# Editing a minibinder against ribosomal protein S27A

The target is 40S ribosomal protein S27A from Pentapetalae.

Target sequence: MHKYDEALQEGMCCVVNGIFVKTSSGKTIALEVKCSDTIGNVKAMIQNKEGISPDEQVVIFNKMVPEDIDTLTYFYIKNESTLTLITKSKGDANICPDL

Starting binder sequence: SQKEEDLIYFLKLVIRAIKMIIQNIILIIETLKEAKEEGELSEEHREEIKQNIEMIAHKINEIIFLIKFYIKENQQ

Predicted structure:
């Protein structure tokens, strides 16, 4: 990890311990997280709870699609924030969000 | 050189933060266009704009933090 990334994590990390994930079916999942967790970590937690492969998951926050390597704090995902989960169908390669 | 590599890495982080700010400005503009088409600025529209402004403020603070850290690391 680069020294600038370490400094950001230590100096800009918000207190976050829980987030919600809302699925397309309307189900809401509660996750225990910390500010250094990545979107990839969140997808793994969803897999553990729901059995959905991370490769089939698209996580959306504030109409943006974070990359798996992005931390929660980079996207200003705060305590009790709600993320949206869309699952890809098998065979679908592209998901185009409508704005 | 190490100084050059540090500068390049610092600039990449600042540029990424600026891109995030721009994206959130675009989202505000899209929300305002939607409100104009609907003829009202709904509570949902206002909450979205508030979220975008908070993200922008967060990224501005991040840039300030990076500049201060860069200066500290390069003190003579």
């Amino acid at each position: 990890m680069h020294k600038y990334d370490e400094a950001l994590q230590e100096g800009m990390c918000c207190v976050v311990n829980g987030i919600f994930v809302k699925t397309s079916s309307g189900k809401t999942i509660a996750l225990e997280v910390k500010c250094s967790d990545t979107i990839g970590n969140v997808k793994a937690m969803i897999q553990n709870k729901e059995g959905i492969s991370p490769d089939e998951q698209v996580v959306i926050f504030n109409k943006m699609v974070p990359e798996d390597i992005d931390t929660l704090t980079y996207f200003y995902i705060k305590n009790e924030s709600t993320l949206t989960l869309i699952t890809k169908s098998k065979g679908d390669a592209n998901i185009c969000p409508d704005l | 050189s190490q100084k050059e590599e540090d500068l390049i890495y610092f600039l990449k982080l600042v540029i990424r933060a600026i891109k995030m700010i721009i994206q959130n400005i675009i989202l505000i503009i899209e929300t305002l266009k939607e409100a104009k088409e609907e003829g009202e600025l709904s509570e949902e529209h206002r909450e979205e704009i508030k979220q975008n402004i908070e993200m922008i403020a967060h990224k501005i603070n991040e840039i300030i933090f990076l500049i201060k850290f860069y200066i500290k690391e390069n003190q003579q």

Every structure and binding outcome here is computed rather than measured.

## 1. Y9E and E54F

In the starting design, our first running best, Y9 rests against target H2, Y4 and D5 and hydrogen-bonds to D5. Binder E54 touches target Y76 and forms a salt bridge with K78. Is predicted binding worse or better with Y9E and E54F?

Result: Worse, so both edits are dropped. The mutant has no reliable pose. Plausibly, E9 repels target D5, while F54 cannot pair with K78.

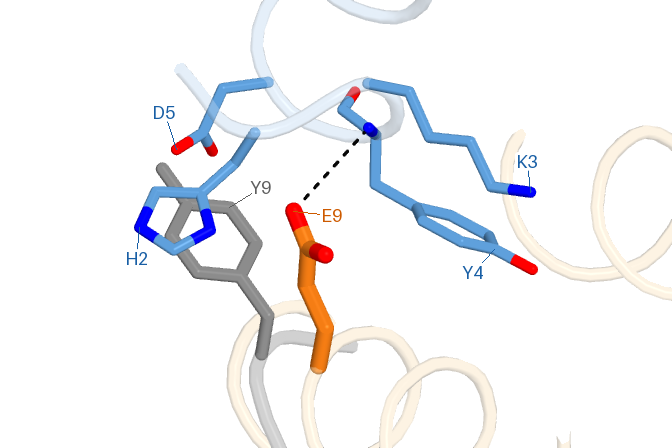
Y9E beside target H2, K3, Y4 and D5, with the old side chain gray, the new one orange and target residues blue. Here and below, any dashes link polar atoms that lie close in one sampled model; the discussion ignores those that don't recur across predictions.

## 2. R16K and E73D

Binder R16 pairs with target D70 and leans on Y74, while binder E73 pairs with target K3. True or false: R16K and E73D would cost the binder some predicted binding.

Result: False; it stays about level, and the running best stands. Both salt bridges survive, and K16 adds a backbone hydrogen bond with target Y74. Keeping the charges probably matters more than exact side-chain length.

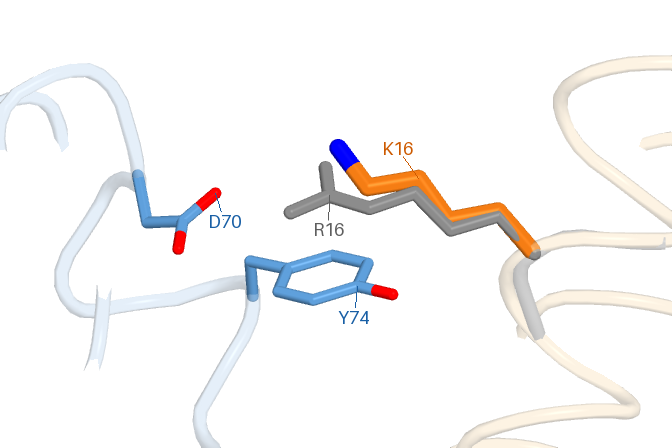
R16K with target D70 and Y74.

## 3. H58S, F65L, L66I and Y70M

On the second helix, H58 touches target Y76 and hydrogen-bonds to the T73 backbone. F65 covers target A7, L8, G11 and M12, L66 meets L8, and Y70 meets Y4. Good or bad for predicted binding: H58S, F65L, L66I and Y70M?

Result: Very bad, and none is kept. No dependable placement emerges. Removing three rings at once may thin the packing, but no single edit can be blamed.

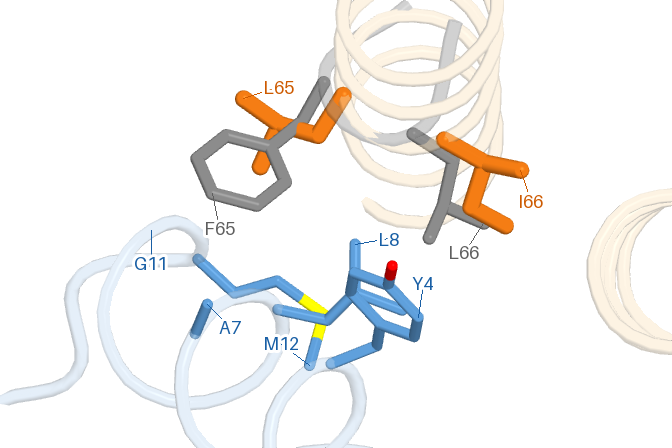
F65L and L66I near target Y4, A7, L8, G11 and M12.

## 4. M55W and F69S

Binder M55 lies against target F75 and Y76, and binder F69 against target K3, Y4 and A7. Do M55W and F69S weaken or strengthen predicted binding?

Result: They weaken it and are discarded. The pose is uncertain. Tryptophan may crowd one site, while serine probably leaves a gap at the other.

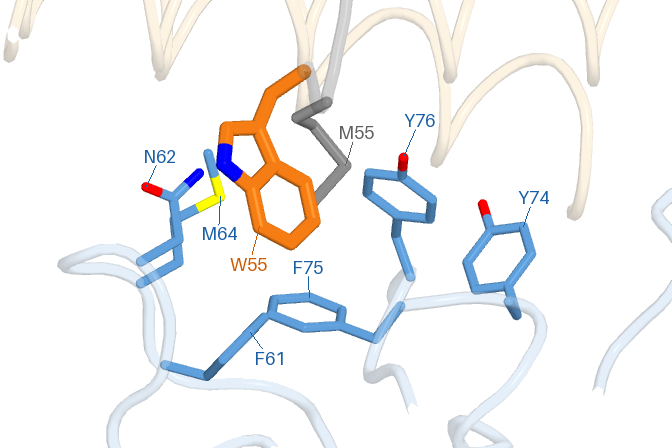
M55W among target F61, N62, M64, Y74, F75 and Y76.

## 5. L27V, E54R, F65V and L66Y

Binder L27 touches target K63, E54 pairs with target K78, and F65 and L66 share target L8. Is predicted binding worse or better with L27V, E54R, F65V and L66Y?

Result: Much worse, so the starting design stays. Without a trustworthy pose, we can only suspect that R54 repels target K78 and that the reshaped 65–66 pair fits poorly.

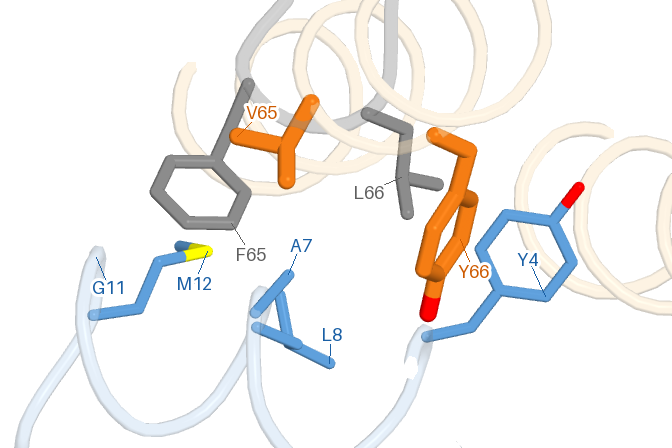
F65V and L66Y near target Y4, A7, L8, G11 and M12.

## 6. M20I, E48N, E62F and F65W

Binder M20 contacts target M64, Y74 and F75, and E48 pairs with target K63. E62 and F65 both reach target L8. True or false: M20I, E48N, E62F and F65W would cost some predicted binding.

Result: True, and the mutant is set aside. Its placement is unresolved. Two larger rings may compete for room around target L8, and N48 gives up a salt bridge.

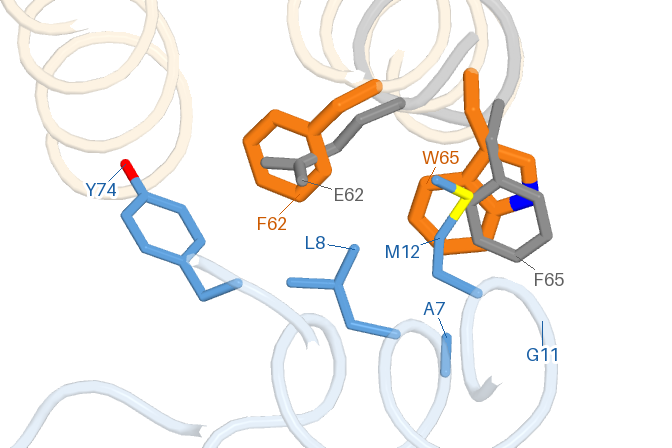
F65W and E62F near target A7, L8, G11, M12 and Y74.

## 7. I8R, A17I, K59P and N61D

Binder I8 has no lasting target contact, A17 grazes target Y74, and N61 grazes target M12. K59 rests on target Y74 and hydrogen-bonds to its backbone. Good or bad for predicted binding: I8R, A17I, K59P and N61D?

Result: Very bad; all are dropped. No convincing complex is modelled. Proline is a natural suspect because it cannot donate the backbone hydrogen bond that a helix needs.

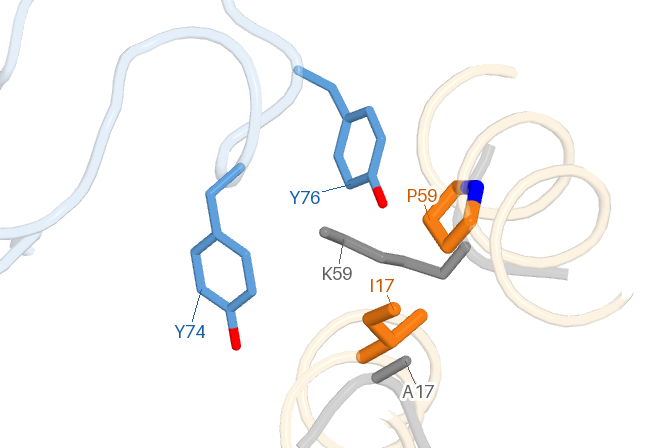
K59P and A17I near target Y74 and Y76.

## 8. R16K and K59P

Binder R16 and K59 both contact target Y74, and R16 also pairs with target D70. Do R16K and K59P weaken or strengthen predicted binding?

Result: They weaken it, leaving the running best unchanged and the mutant's pose in doubt. Since R16K is tolerated in mutant 2, a proline distorting the second helix is the likelier cause.

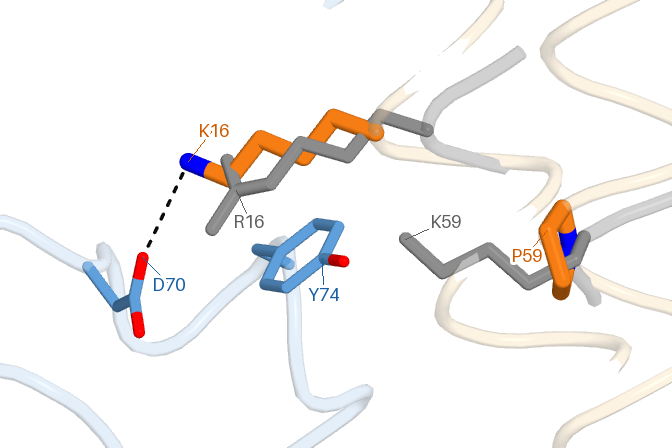
R16K and K59P with target D70 and Y74.

## 9. R16D, H58V, F65Q and F69L

Binder R16 pairs with target D70, H58 bonds to the target T73 backbone, and F65 and F69 flank target A7. Is predicted binding worse or better with R16D, H58V, F65Q and F69L?

Result: Worse, and nothing carries forward. The model finds no firm pose. D16 probably repels target D70, valine cannot replace histidine's hydrogen bond, and glutamine brings polarity to a greasy patch.

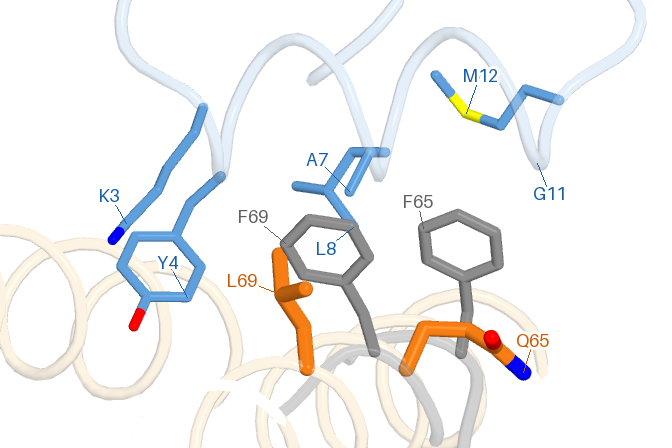
F69L and F65Q near target K3, Y4, A7, L8, G11 and M12.

## 10. N24D, L27F, E48T and M55F

Binder N24 hydrogen-bonds to target N62, L27 and E48 meet target K63, and M55 touches target F75 and Y76. True or false: N24D, L27F, E48T and M55F would cost some predicted binding.

Result: True, so they are dropped. D24 and F27 keep their partners, and F55 additionally reaches target M64. However, T48 loses the salt bridge, and binder H58 loses its bond to target T73. These losses may outweigh the added packing.

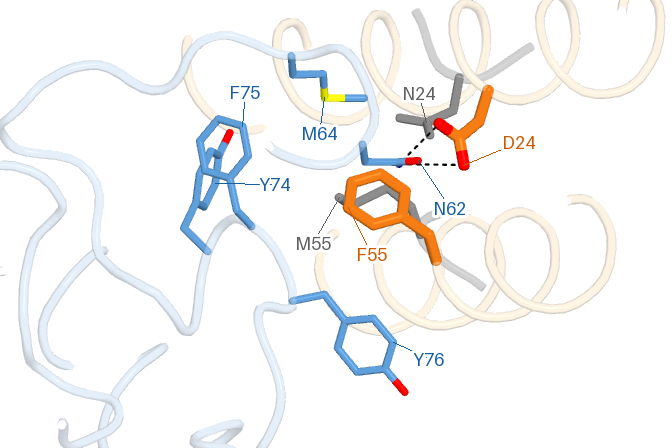
M55F and N24D near target N62, M64, Y74, F75 and Y76.

## 11. R16K and E62Q

Binder R16 pairs with target D70, while E62 holds its charge against target L8 and Y74. Good or bad for predicted binding: R16K and E62Q?

Result: Neither, so the running best stays. K16 pairs with both target E67 and D70, and Q62 extends to target M12. Losses elsewhere, including binder N24's hydrogen bond to target N62, may offset these gains.

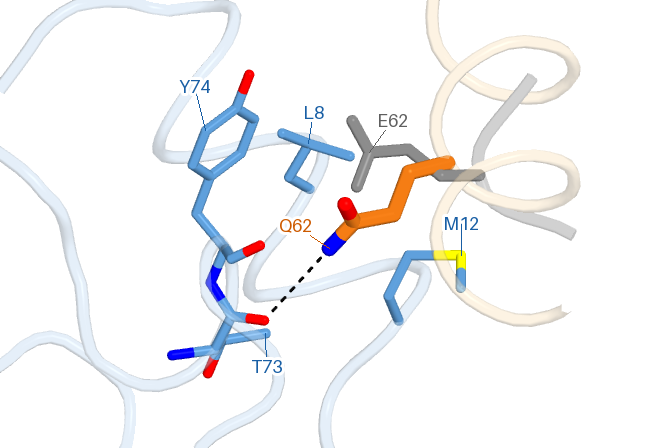
E62Q with target L8, M12, T73 and Y74.

## 12. M55L and F69Y

Binder M55 sits against target F75 and Y76, and F69 against target K3, Y4 and A7. Do M55L and F69Y weaken or strengthen predicted binding?

Result: Neither; it is roughly steady, and the edits are not adopted. L55 keeps both partners and adds target N62. Y69 retains target Y4 and A7 but leaves K3. Similar size and chemistry probably make these swaps tolerable.

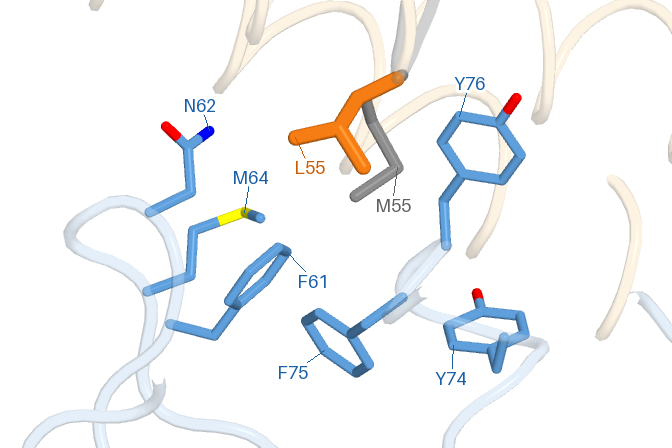
M55L among target F61, N62, M64, Y74, F75 and Y76.

## 13. L13W and R16E

Binder L13 touches target Y4, and R16, one turn along, pairs with target D70. Is predicted binding worse or better with L13W and R16E?

Result: Worse, and both are discarded. The pose is unreliable. As in mutant 9, an acid at position 16 likely repels target D70, though tryptophan's bulk could also contribute.

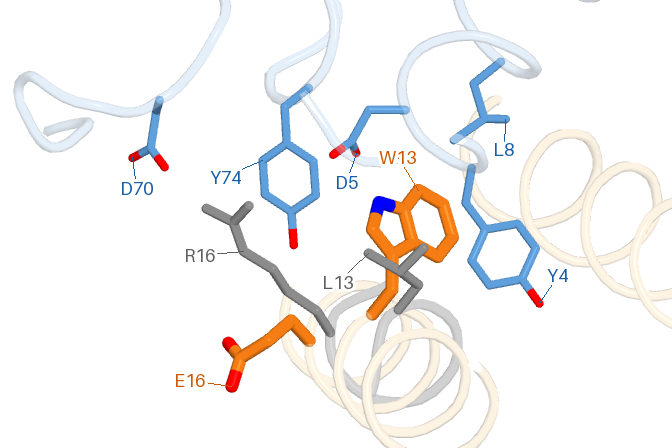
L13W and R16E near target Y4, D5, L8, D70 and Y74.

## 14. F10L and E62M

Binder F10 rests on target Y4, and E62 on target L8 and Y74. True or false: F10L and E62M would cost some predicted binding.

Result: False; predicted binding improves, and this mutant becomes the running best. L10 still meets target Y4, while M62 covers target L8, M12 and Y74. Flexible, nonpolar methionine plausibly suits this patch better than a charge. Q62 reaches the same residues without an overall gain, so chemistry may matter more than reach, although F10L could share the credit.

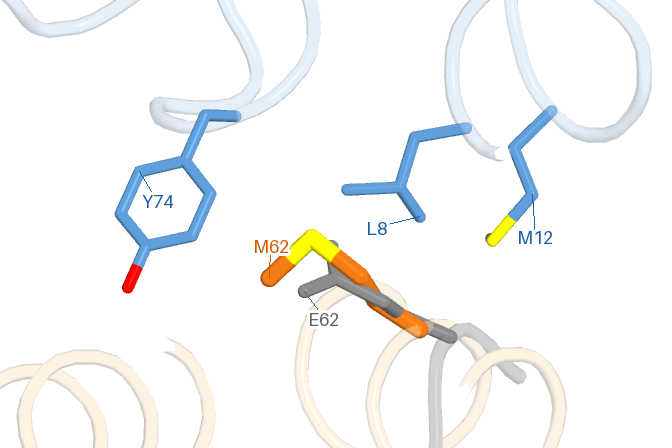
E62M with target L8, M12 and Y74.

## 15. Y9T, L27W, M62L and F69L

In the running best, Y9 contacts target H2, Y4 and D5, and L27 touches target K63, M64 and L99. M62 covers target L8, M12 and Y74, and F69 meets target Y4 and A7. Good or bad for predicted binding: Y9T, L27W, M62L and F69L?

Result: Very bad, so mutant 14 remains the running best. No credible pose appears. Losing both rings around target Y4 may be costly, but the other edits cloud the cause.

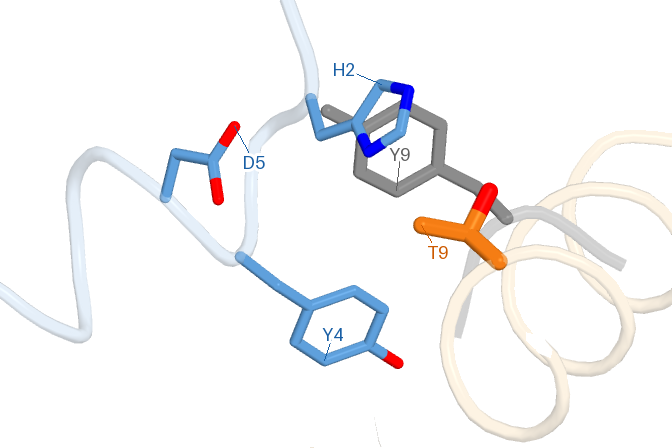
Y9T beside target H2, Y4 and D5.

## 16. N61I and L66V

Binder N61 only brushes target M12, while L66 contacts target Y4 and L8. Do N61I and L66V weaken or strengthen predicted binding?

Result: Neither, and they are not kept. I61 settles against target M12 as binder F65 leaves it. V66 gives up target L8, which binder L13 picks up. The packing seems redistributed rather than improved.

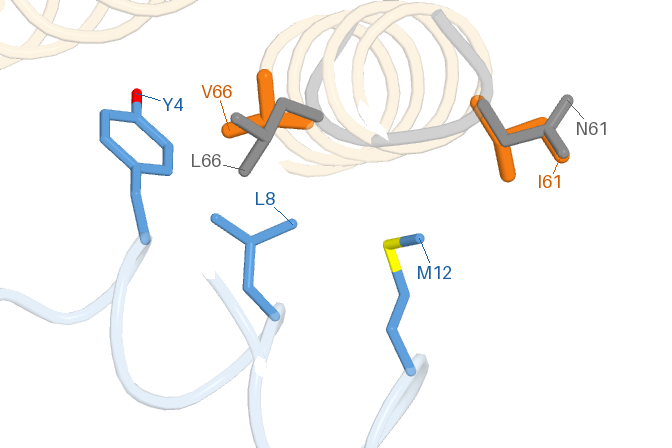
L66V and N61I with target Y4, L8 and M12.

## 17. K12R, M20H, L27Q and F65L

Binder K12 has no persistent target contact. M20 touches target M64, Y74 and F75, L27 touches target K63, M64 and L99, and F65 covers target A7, L8, G11 and M12. Is predicted binding worse or better with K12R, M20H, L27Q and F65L?

Result: Better, and all four enter the running best. H20 and L65 keep their predecessors' partners, Q27 keeps only target K63, and R12 remains unengaged. Binder H58 gains target M12, hinting at a slight reseating, but the contacts do not clearly explain the gain. F65L also appears in mutant 3, so a poor combination need not condemn every edit in it.

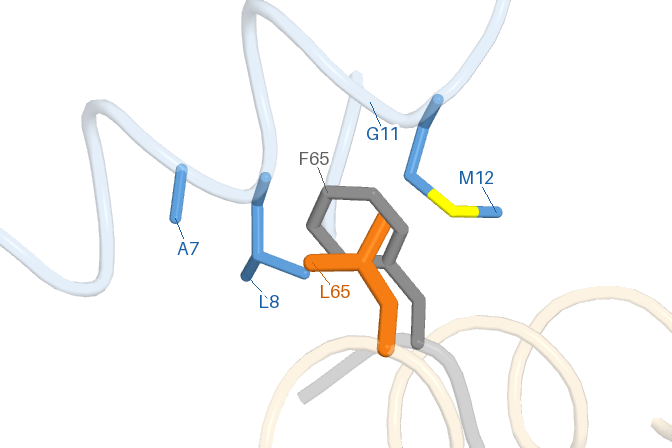
F65L with target A7, L8, G11 and M12.

## 18. K59N and N61D

Binder K59 leans on target Y74, and N61 barely reaches target M12. True or false: K59N and N61D would cost some predicted binding.

Result: False; predicted binding improves greatly, and both are kept. N59 has no stable target contact, while D61 rests against target M12. Binder R12 now pairs with target E67, and H58 hydrogen-bonds to the target Y74 backbone, although H20 loses Y74. The benefit may be indirect, with the shorter residue at 59 letting its neighbours settle, but neither edit is tested alone.

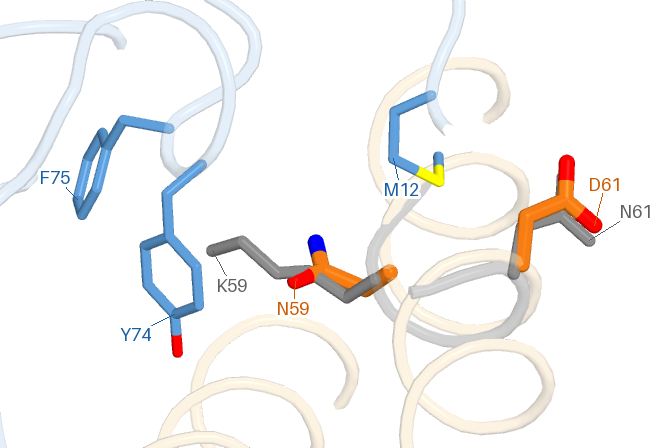
K59N and N61D near target M12, Y74 and F75.

## What this target wants from a binder

Mutant 18 is the best design overall, with a confidently modelled interface and far better predicted binding than the start. It carries F10L, K12R, M20H, L27Q, K59N, N61D, E62M and F65L.

Final binder sequence: SQKEEDLIYLLRLVIRAIKHIIQNIIQIIETLKEAKEEGELSEEHREEIKQNIEMIAHNIDMIILLIKFYIKENQQ

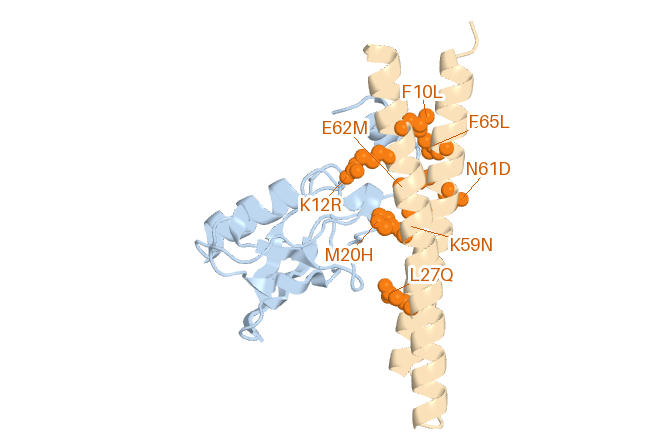
The final complex, with the target pale blue, the binder pale orange and the side chains that differ from the start as orange spheres.

The predictions favor nonpolar cover for the target helix bearing Y4, A7 and L8, and for nearby M12. Binder L10, M62, L65 and L66 supply it, with aromatic rings at 9 and 69. Around target M64 and Y74 to Y76, they favor histidine at binder positions 20 and 58, the latter bonding to the target backbone, and methionine or leucine at 55. Binder Q27 and N52 offer hydrogen bonds to target N62.

They also favor matched charges: arginine or lysine at binder 16 for target D70, arginine at 12 for E67, acids at 6 and 73 for K3, and glutamate at 54 for K78.

Designs fare worse in the predictions when they carry proline at 59, an acid at 16, large rings at 27 or 55, or replacements for Y9, E54 or H58, or when they lose the ring at 69. Every mutant combines edits, so these preferences remain inferences.